# Reshaping a nanobody against Tsukamurella EspG

A glutamate projects from a strand of the ESX secretion-associated protein EspG of Tsukamurella, near nonpolar side chains on neighboring strands and helices. This site is the target, and the binder is a nanobody. All structures and binding changes described here come from computation, not experiment.

Target sequence: MTARGVDTYTVGRVSGPAADELPSSLWLAPGSRSAAGPAREPDAGTRNALALLAAAEVRLEVRVADPLGTHLCLGRSGETTVRAVRRGATLTVDFPHCDGTAVRLYRLVEAALPEVWGAERCATACFPTEEGVEVLSCDDASRMAAGLRSLAVPAAAASRLAHVLTRAETAVECTLEAAGRPLRSTVAVIDAPVGRVVATTAPAADGRLWTAVAEGSAHRIGLALRRACEELPGGAWLP

Starting nanobody: DVQLQASGGGSVQAGGSLRLSCVASQNLNVAYQIGWYRQVPGSQRERVALILFGTPIYAGSVEGRFTISRDNAKNSIYLQMNNLKPEDSAVYYCRANKGRSYWGQGTQVTVSS

In silico complex, binder last:
Amino acid sequence: MTARGVDTYTVGRVSGPAADELPSSLWLAPGSRSAAGPAREPDAGTRNALALLAAAEVRLEVRVADPLGTHLCLGRSGETTVRAVRRGATLTVDFPHCDGTAVRLYRLVEAALPEVWGAERCATACFPTEEGVEVLSCDDASRMAAGLRSLAVPAAAASRLAHVLTRAETAVECTLEAAGRPLRSTVAVIDAPVGRVVATTAPAADGRLWTAVAEGSAHRIGLALRRACEELPGGAWLP
Amino acid sequence: DVQLQASGGGSVQAGGSLRLSCVASQNLNVAYQIGWYRQVPGSQRERVALILFGTPIYAGSVEGRFTISRDNAKNSIYLQMNNLKPEDSAVYYCRANKGRSYWGQGTQVTVSS
């Protein structure tokens, strides 16, 4: 059996009582339209999908720092996965298959990711998140690299990360929610002209949050998303 | 240059809630560390909450009571302050930092016993 899905369509305007239950950036503002003419009501399938998202037991929220305010929401109710993607005035909704594997999670989130030309490889760097705050506040690549080395990040990784981060043009922030409660694990994808990195923040055995940064390949992003799902009640996307 | 406009302060009794807002003049990508600071007269500004790679980081004194959030489409950050205590009284400032700090004008929060 093929995965269940709702035909993709463009909505011009979406309003209703559920707006408070979904992130405001997911819904189109009143008056926003994807085409000339009056706003159109979504069909029953789309309304059902949005209702499932509003009531989802688990949600993955993907927010893009771009001018259109791109936002992807992946919701799970039972074994059903719903995906909504907003780009400016356009909302696309479907019912993709999601088995919770790293490959599948990446494919579903990829819809919100910008395209990236070329990338240099980057060794993984790990550091306590709170100590990274001071180091990552710098916009000078040499000073940021020195700060990262002081956190025991190897010199090549420190230089690569500093180069990407000080030239970052787009960021994508991925967060998880279960039963209306945000989880502590997060995934960020940072794009610069010279490359992409993925940053995972998660609680560690020492009771602190730790950040790991690696090359932002499809493989690494998928693994980061899968790992973040381990904090979910069932330890995975599916129950 | 980035301009920040903070709002939402006011007076409230202990145990009450307030929500602060900060609107930025431009899109703040991940390279900007964005957060809230506060200052009591005669003291240095102290960090209250910020977001790093989508992860909120809180001062211990506010953890569990305050929630920072971000709306990238509106270039805004928010601070939901619950169960307010008199010691939370301060001027609250939003800050965007990318090697150089940009500060909002501040908004007064006053919590009475």

Numbering is sequential along each chain. The glutamate, target E173, pairs with binder framework residue R70. Every substitution is made in the binder.

## L50I/G54M

In the binder's CDR2, L50 rests on target V133, while G54 grazes target E173 and T186. What does L50I/G54M do?

Predicted binding is essentially unchanged, so the starting design stays. I50 keeps the V133 contact, and M54 lies along target E173, C174 and T186 to A188, with no net benefit.

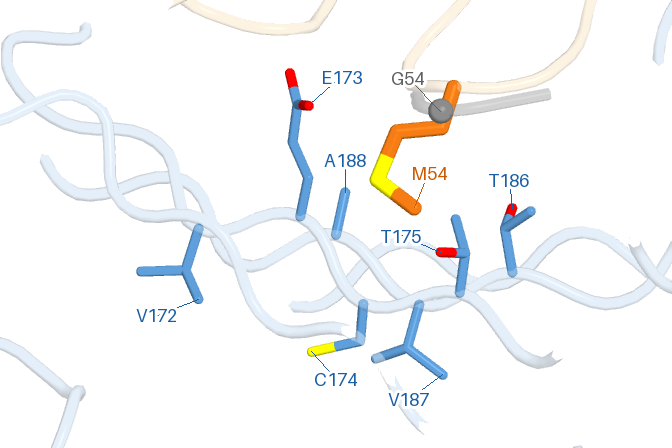
G54M near target E173 and T186, with the old side chain gray, the new one orange and target residues blue. Here and below, any dashes link polar atoms that lie close in one sampled model; the text follows the consensus of the predictions, so the two can differ.

## L50F/G54K

How do the same positions, facing target V133 and E173, take L50F/G54K?

The calculation strongly disfavors this variant. K54 forms a salt bridge with E173 and F50 still meets V133, but binder F53 loses target L165. The added bulk may displace the loop.

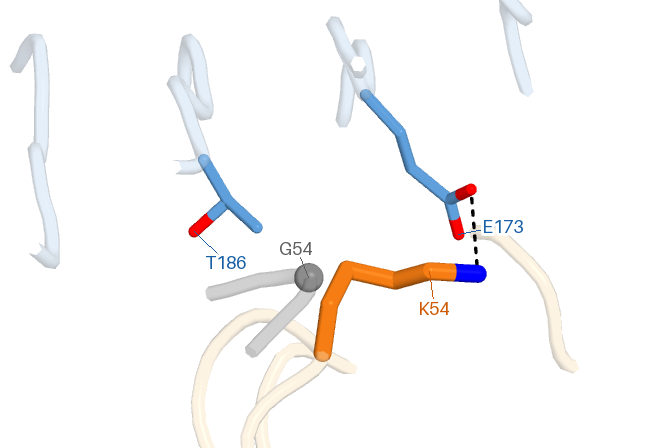
G54K with target E173 and T186.

## F53M/G99R

Binder F53 sits among target L136, L165, A188, I190, A199 and T211, and G99 in CDR3 brushes target D139. What follows from F53M/G99R?

The pair is expected to reduce affinity. M53 retains only L136, L165 and I190, probably filling the pocket less well than a ring. R99 pairs with D139 but approaches the like charge of target R143.

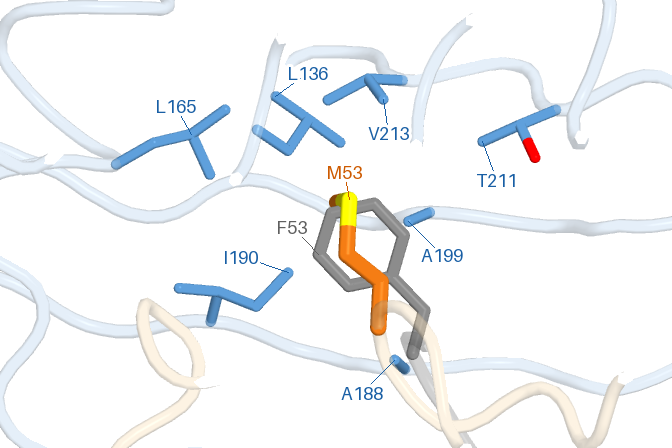
F53M among target L136, L165, A188, I190, A199 and T211.

## L52W/I57P

Binder L52 lies against target V133 and L136, and I57 against target T129. How does L52W/I57P fare?

Binding is predicted to weaken. W52 adds target G132, P57 leaves T129, and the nanobody shifts, drawing F53 away from target A188, A199 and T211. Either tryptophan's bulk or proline's rigidity could be responsible.

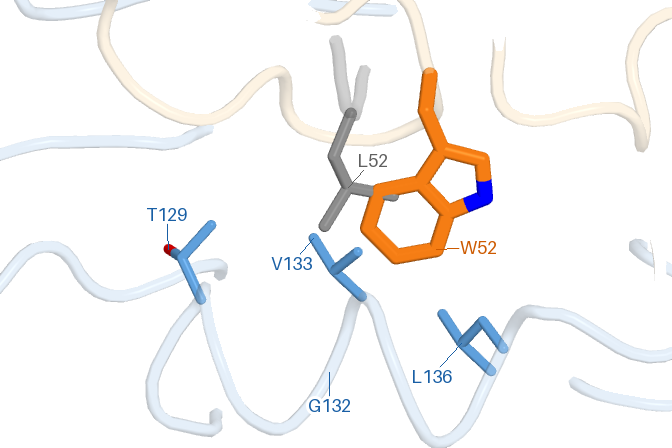
L52W beside target G132, V133 and L136.

## F53I/G54R

With binder F53 in its nonpolar pocket and G54 at the edge of target E173, what comes of F53I/G54R?

Affinity is expected to fall sharply. No reliable binding orientation emerges, so contacts cannot explain the result.

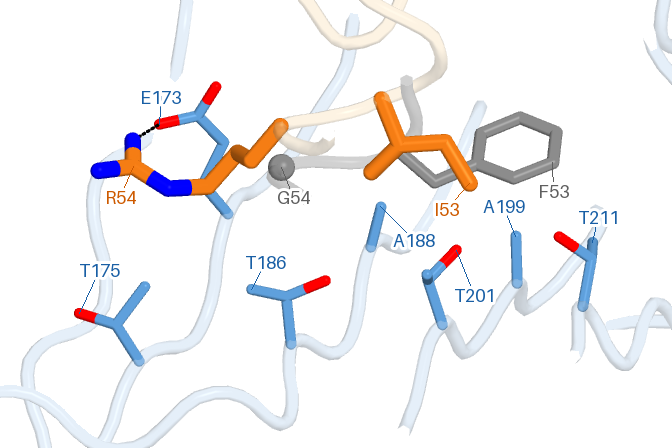
F53I/G54R with target E173, T186, A188, A199 and T211.

## V30Y/I57V

V30 in CDR1 only skims target A168 and A171, while I57 touches target T129. Does V30Y/I57V change the picture?

The calculation favors it, making it the best design so far. Y30 lies on target R63 and A65, V57 meets target V133, and binder N97 gains a hydrogen bond to target D139. The ring plausibly covers surface that valine cannot reach.

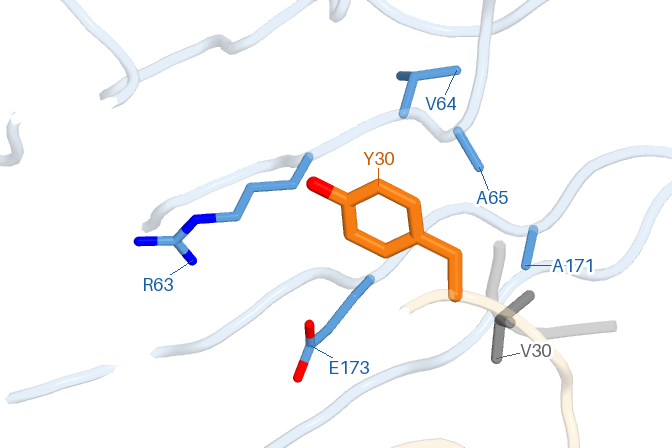
V30Y near target R63 and A65, with the old binder overlaid on the new pose.

## Y30L/R95D

Binder Y30 covers target R63 and A65, and R95 in CDR3 hydrogen-bonds to target S137 and pairs with D139. What is the effect of Y30L/R95D?

Weaker binding is predicted. L30 touches target E169 instead, D95 has no lasting contact, and binder N97 and S101 lose D139. Placing an acid near D139 probably contributes.

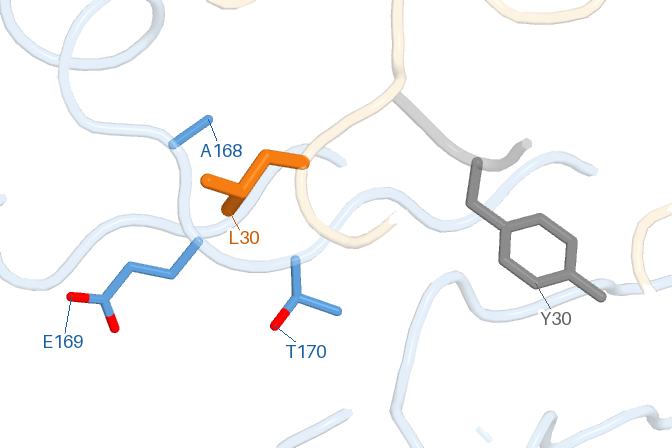
Y30L near target A168, E169 and T170, with the old binder overlaid on the new pose.

## Y32D/Q33E

In CDR1, Y32 contacts target L165, A168 and I190, and Q33 hydrogen-bonds to target S137 and the V133 backbone. Where does Y32D/Q33E lead?

It is expected to reduce affinity greatly. D32 scarcely reaches A168, and although E33 bonds to S137, binder R95 loses its salt bridge to target D139. Carboxylates likely suit this partly nonpolar surface poorly.

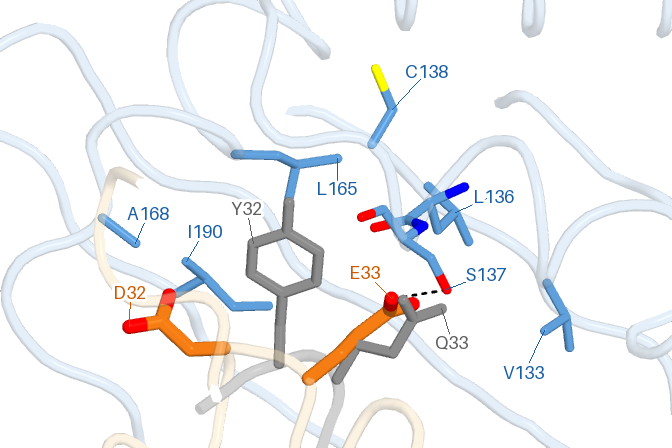
Y32D/Q33E with target L136, S137, L165, A168 and I190.

## Y32F/G99D

Binder Y32 rests on target L165, A168 and I190, and G99 skirts target D139 and L165 to A168. What about Y32F/G99D?

The calculation shows no clear preference, and the pair is not kept. F32 holds L165 and I190, suggesting the hydroxyl is dispensable. D99 touches target R167, while binder N97 loses D139.

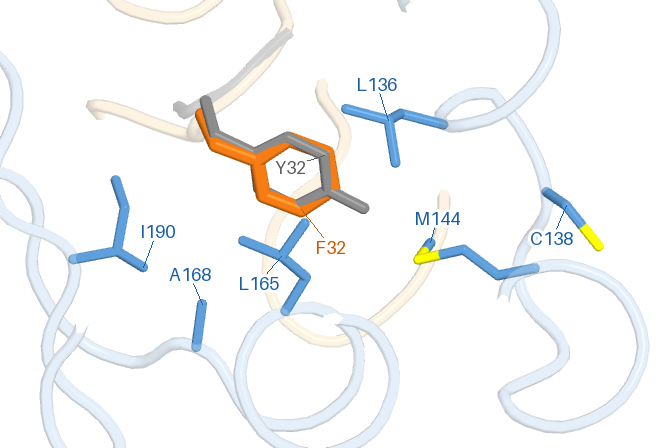
Y32F beside target L165, A168 and I190.

## Y32L/T55Q

Binder Y32 again starts on target L165, A168 and I190, and T55 in CDR2 touches target T201. How does Y32L/T55Q compare?

This variant is disfavored by the calculation. Q55 adds target L209, but L32 keeps only L165, perhaps because leucine cannot span the patch as a ring does.

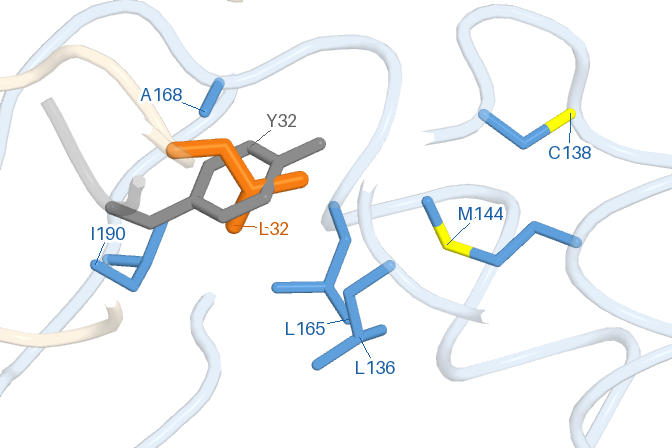
Y32L with target L165, A168 and I190.

## N27R/S101D

N27 in CDR1 lightly touches target V64 to D66, and S101 in CDR3 hydrogen-bonds to target D139. What happens with N27R/S101D?

The pair is predicted to weaken binding. R27 gains target A65, P67 and a bond to the D66 backbone. However, D101 disengages and binder R95 and N97 lose D139, consistent with repulsion between acids.

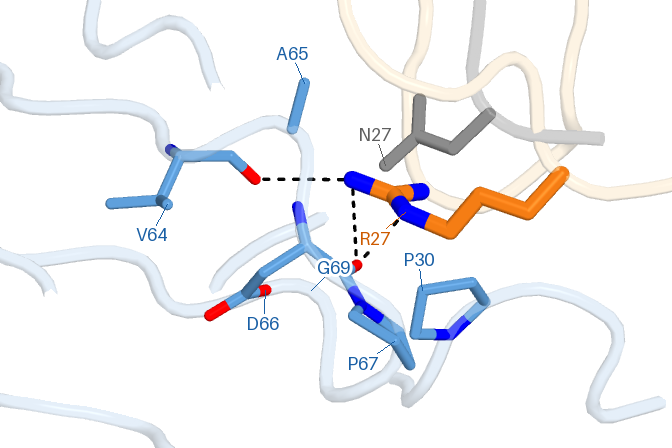
N27R near target A65, D66 and P67.

## L52V/G54I

Binder L52 sits on target V133 and L136, with G54 just reaching target E173 and T186. How does the interface respond to L52V/G54I?

A large loss of affinity is expected. V52 hardly reaches L136, I54 presses on E173 and target A188, and the nanobody moves, parting F53 from A188. Lost packing at 52 and crowding at 54 are both plausible causes.

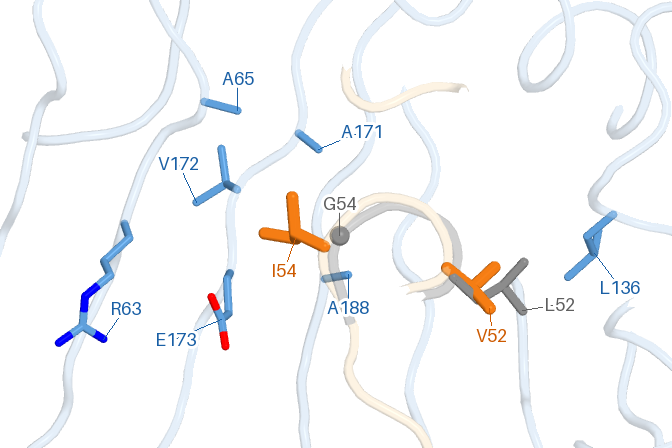
L52V/G54I with target L136, E173 and A188, with the old binder overlaid on the new pose.

## K98L/R100G

In CDR3, K98 lies on target E169 and bonds to its backbone, while R100 grazes target D139. What does K98L/R100G bring?

It is expected to enhance affinity and becomes the best design so far. L98 spreads over target A168, E169 and T170, and binder G99 gains a backbone hydrogen bond with A168. Glycine at 100 may help the loop settle.

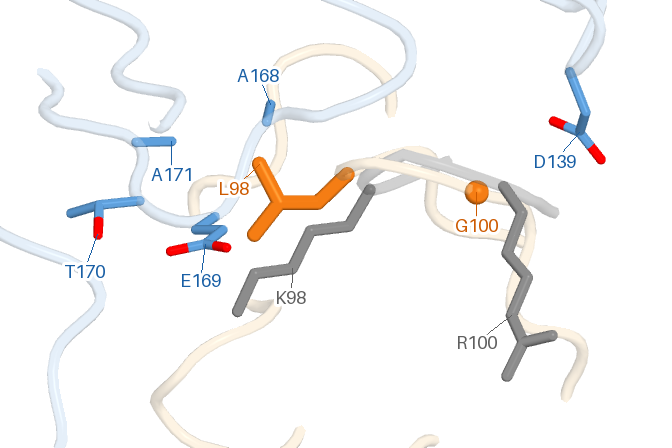
K98L/R100G near target D139, A168, E169 and T170.

## N29I/Y32F

In CDR1, N29 has no persistent target contact, and Y32 now touches target L165 and I190. How does N29I/Y32F perform?

Binding is predicted to strengthen, and both substitutions carry forward. F32 adds target A168, and binder F53 and T55 gain hydrogen bonds to target T186. I29 stays clear of the target, and Y32F gave no net gain alongside G99D, so the source of the improvement is uncertain.

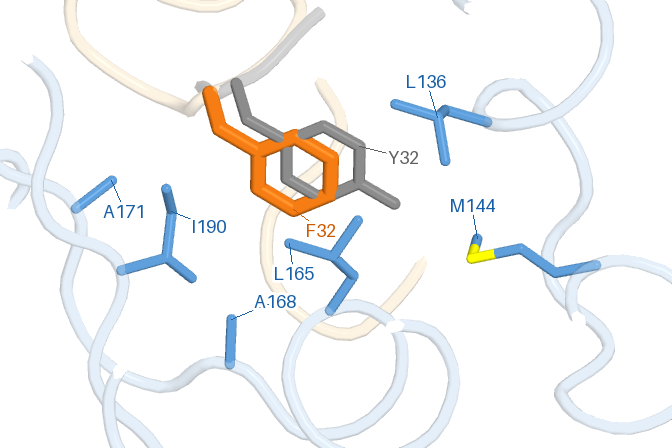
Y32F among target L165, A168 and I190.

## G54S/R95N

Binder G54 borders target E173 and T186, and R95 holds target S137 and D139. What results from G54S/R95N?

The calculation disfavors the pair. S54 hydrogen-bonds to E173, but N95 makes no stable contact and binder S101 loses D139. Asparagine probably lacks the reach and charge needed here.

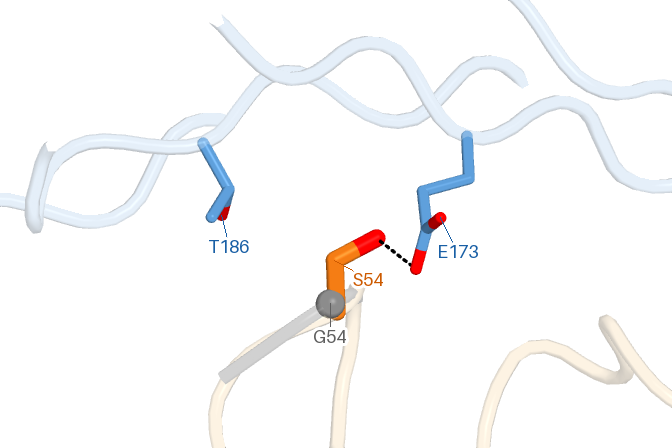
G54S beside target E173 and T186.

## L98Y/G99I

Binder L98 covers target A168 to T170, and the G99 backbone bonds to A168. How does L98Y/G99I turn out?

Reduced affinity is expected. Y98 bonds to the target E169 backbone but gives up A168 and T170, while I99 keeps the backbone bond and touches E169. The larger pair may fit less snugly.

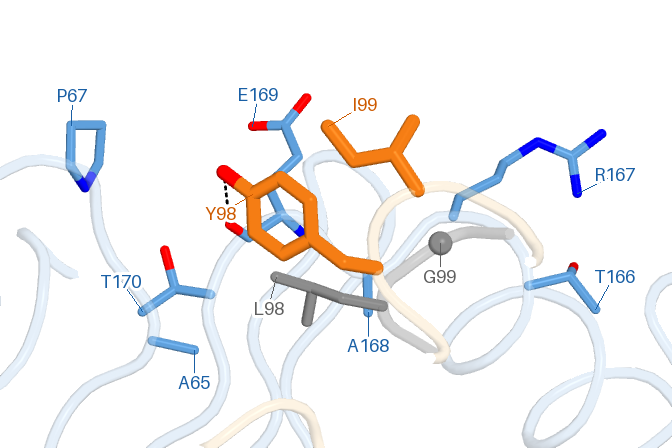
L98Y/G99I along target A168, E169 and T170.

## V57I/G100R

Binder V57 contacts target E130 and V133, and G100 brushes target D139 and T166. Does restoring the original residues with V57I/G100R matter?

Predicted affinity hardly moves, and the best design so far stands. I57 trades V133 for target T129, R100 only grazes D139, and binder G99 loses its bond to target A168. This hints that Y30 and L98 drove their earlier gains, though neither is tested alone.

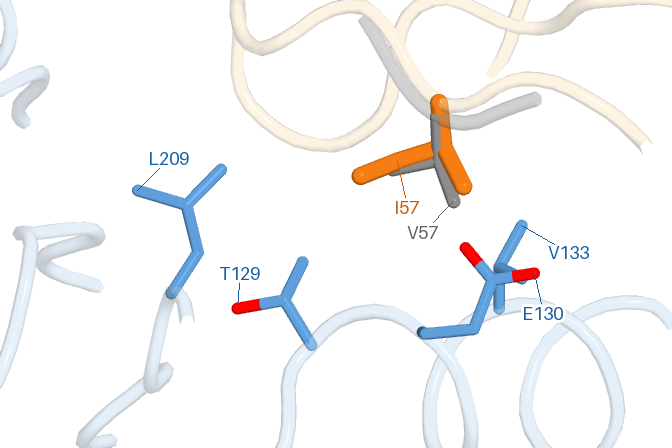
V57I near target T129, E130 and V133.

## The final design

The best design overall carries N29I/V30Y/Y32F/I57V/K98L/R100G. It is predicted to bind much more strongly than the start, with a confidently modelled interface.

Final nanobody: DVQLQASGGGSVQAGGSLRLSCVASQNLIYAFQIGWYRQVPGSQRERVALILFGTPVYAGSVEGRFTISRDNAKNSIYLQMNNLKPEDSAVYYCRANLGGSYWGQGTQVTVSS

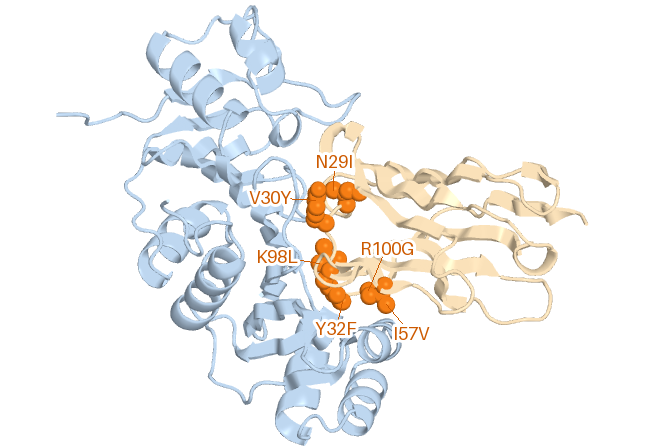
The final complex, with the target pale blue, the binder pale orange and the side chains that differ from the start as orange spheres.

## What this target wants from a binder

The predictions favor a nonpolar core: binder F53 in the pocket around target L136, L165 and I190, an aromatic ring at 32 beside it, and L52 on target V133 and L136. At the edges, they favor binder Y30 against target R63 and A65, and L98 over target A168 to T170.

Polar anchors complete the modelled interface. Binder R95 and S101 engage target D139, and binder R70 pairs with target E173. Binder positions 50 and 57 appear to tolerate similar aliphatic side chains.

The calculations argue against acids at binder positions 32, 33, 95 and 101, removing the rings at 32 or 53, and resizing L52. No variant replacing G54 improves predicted binding, even with a new salt bridge. Because substitutions come in pairs, each single-position preference remains an inference.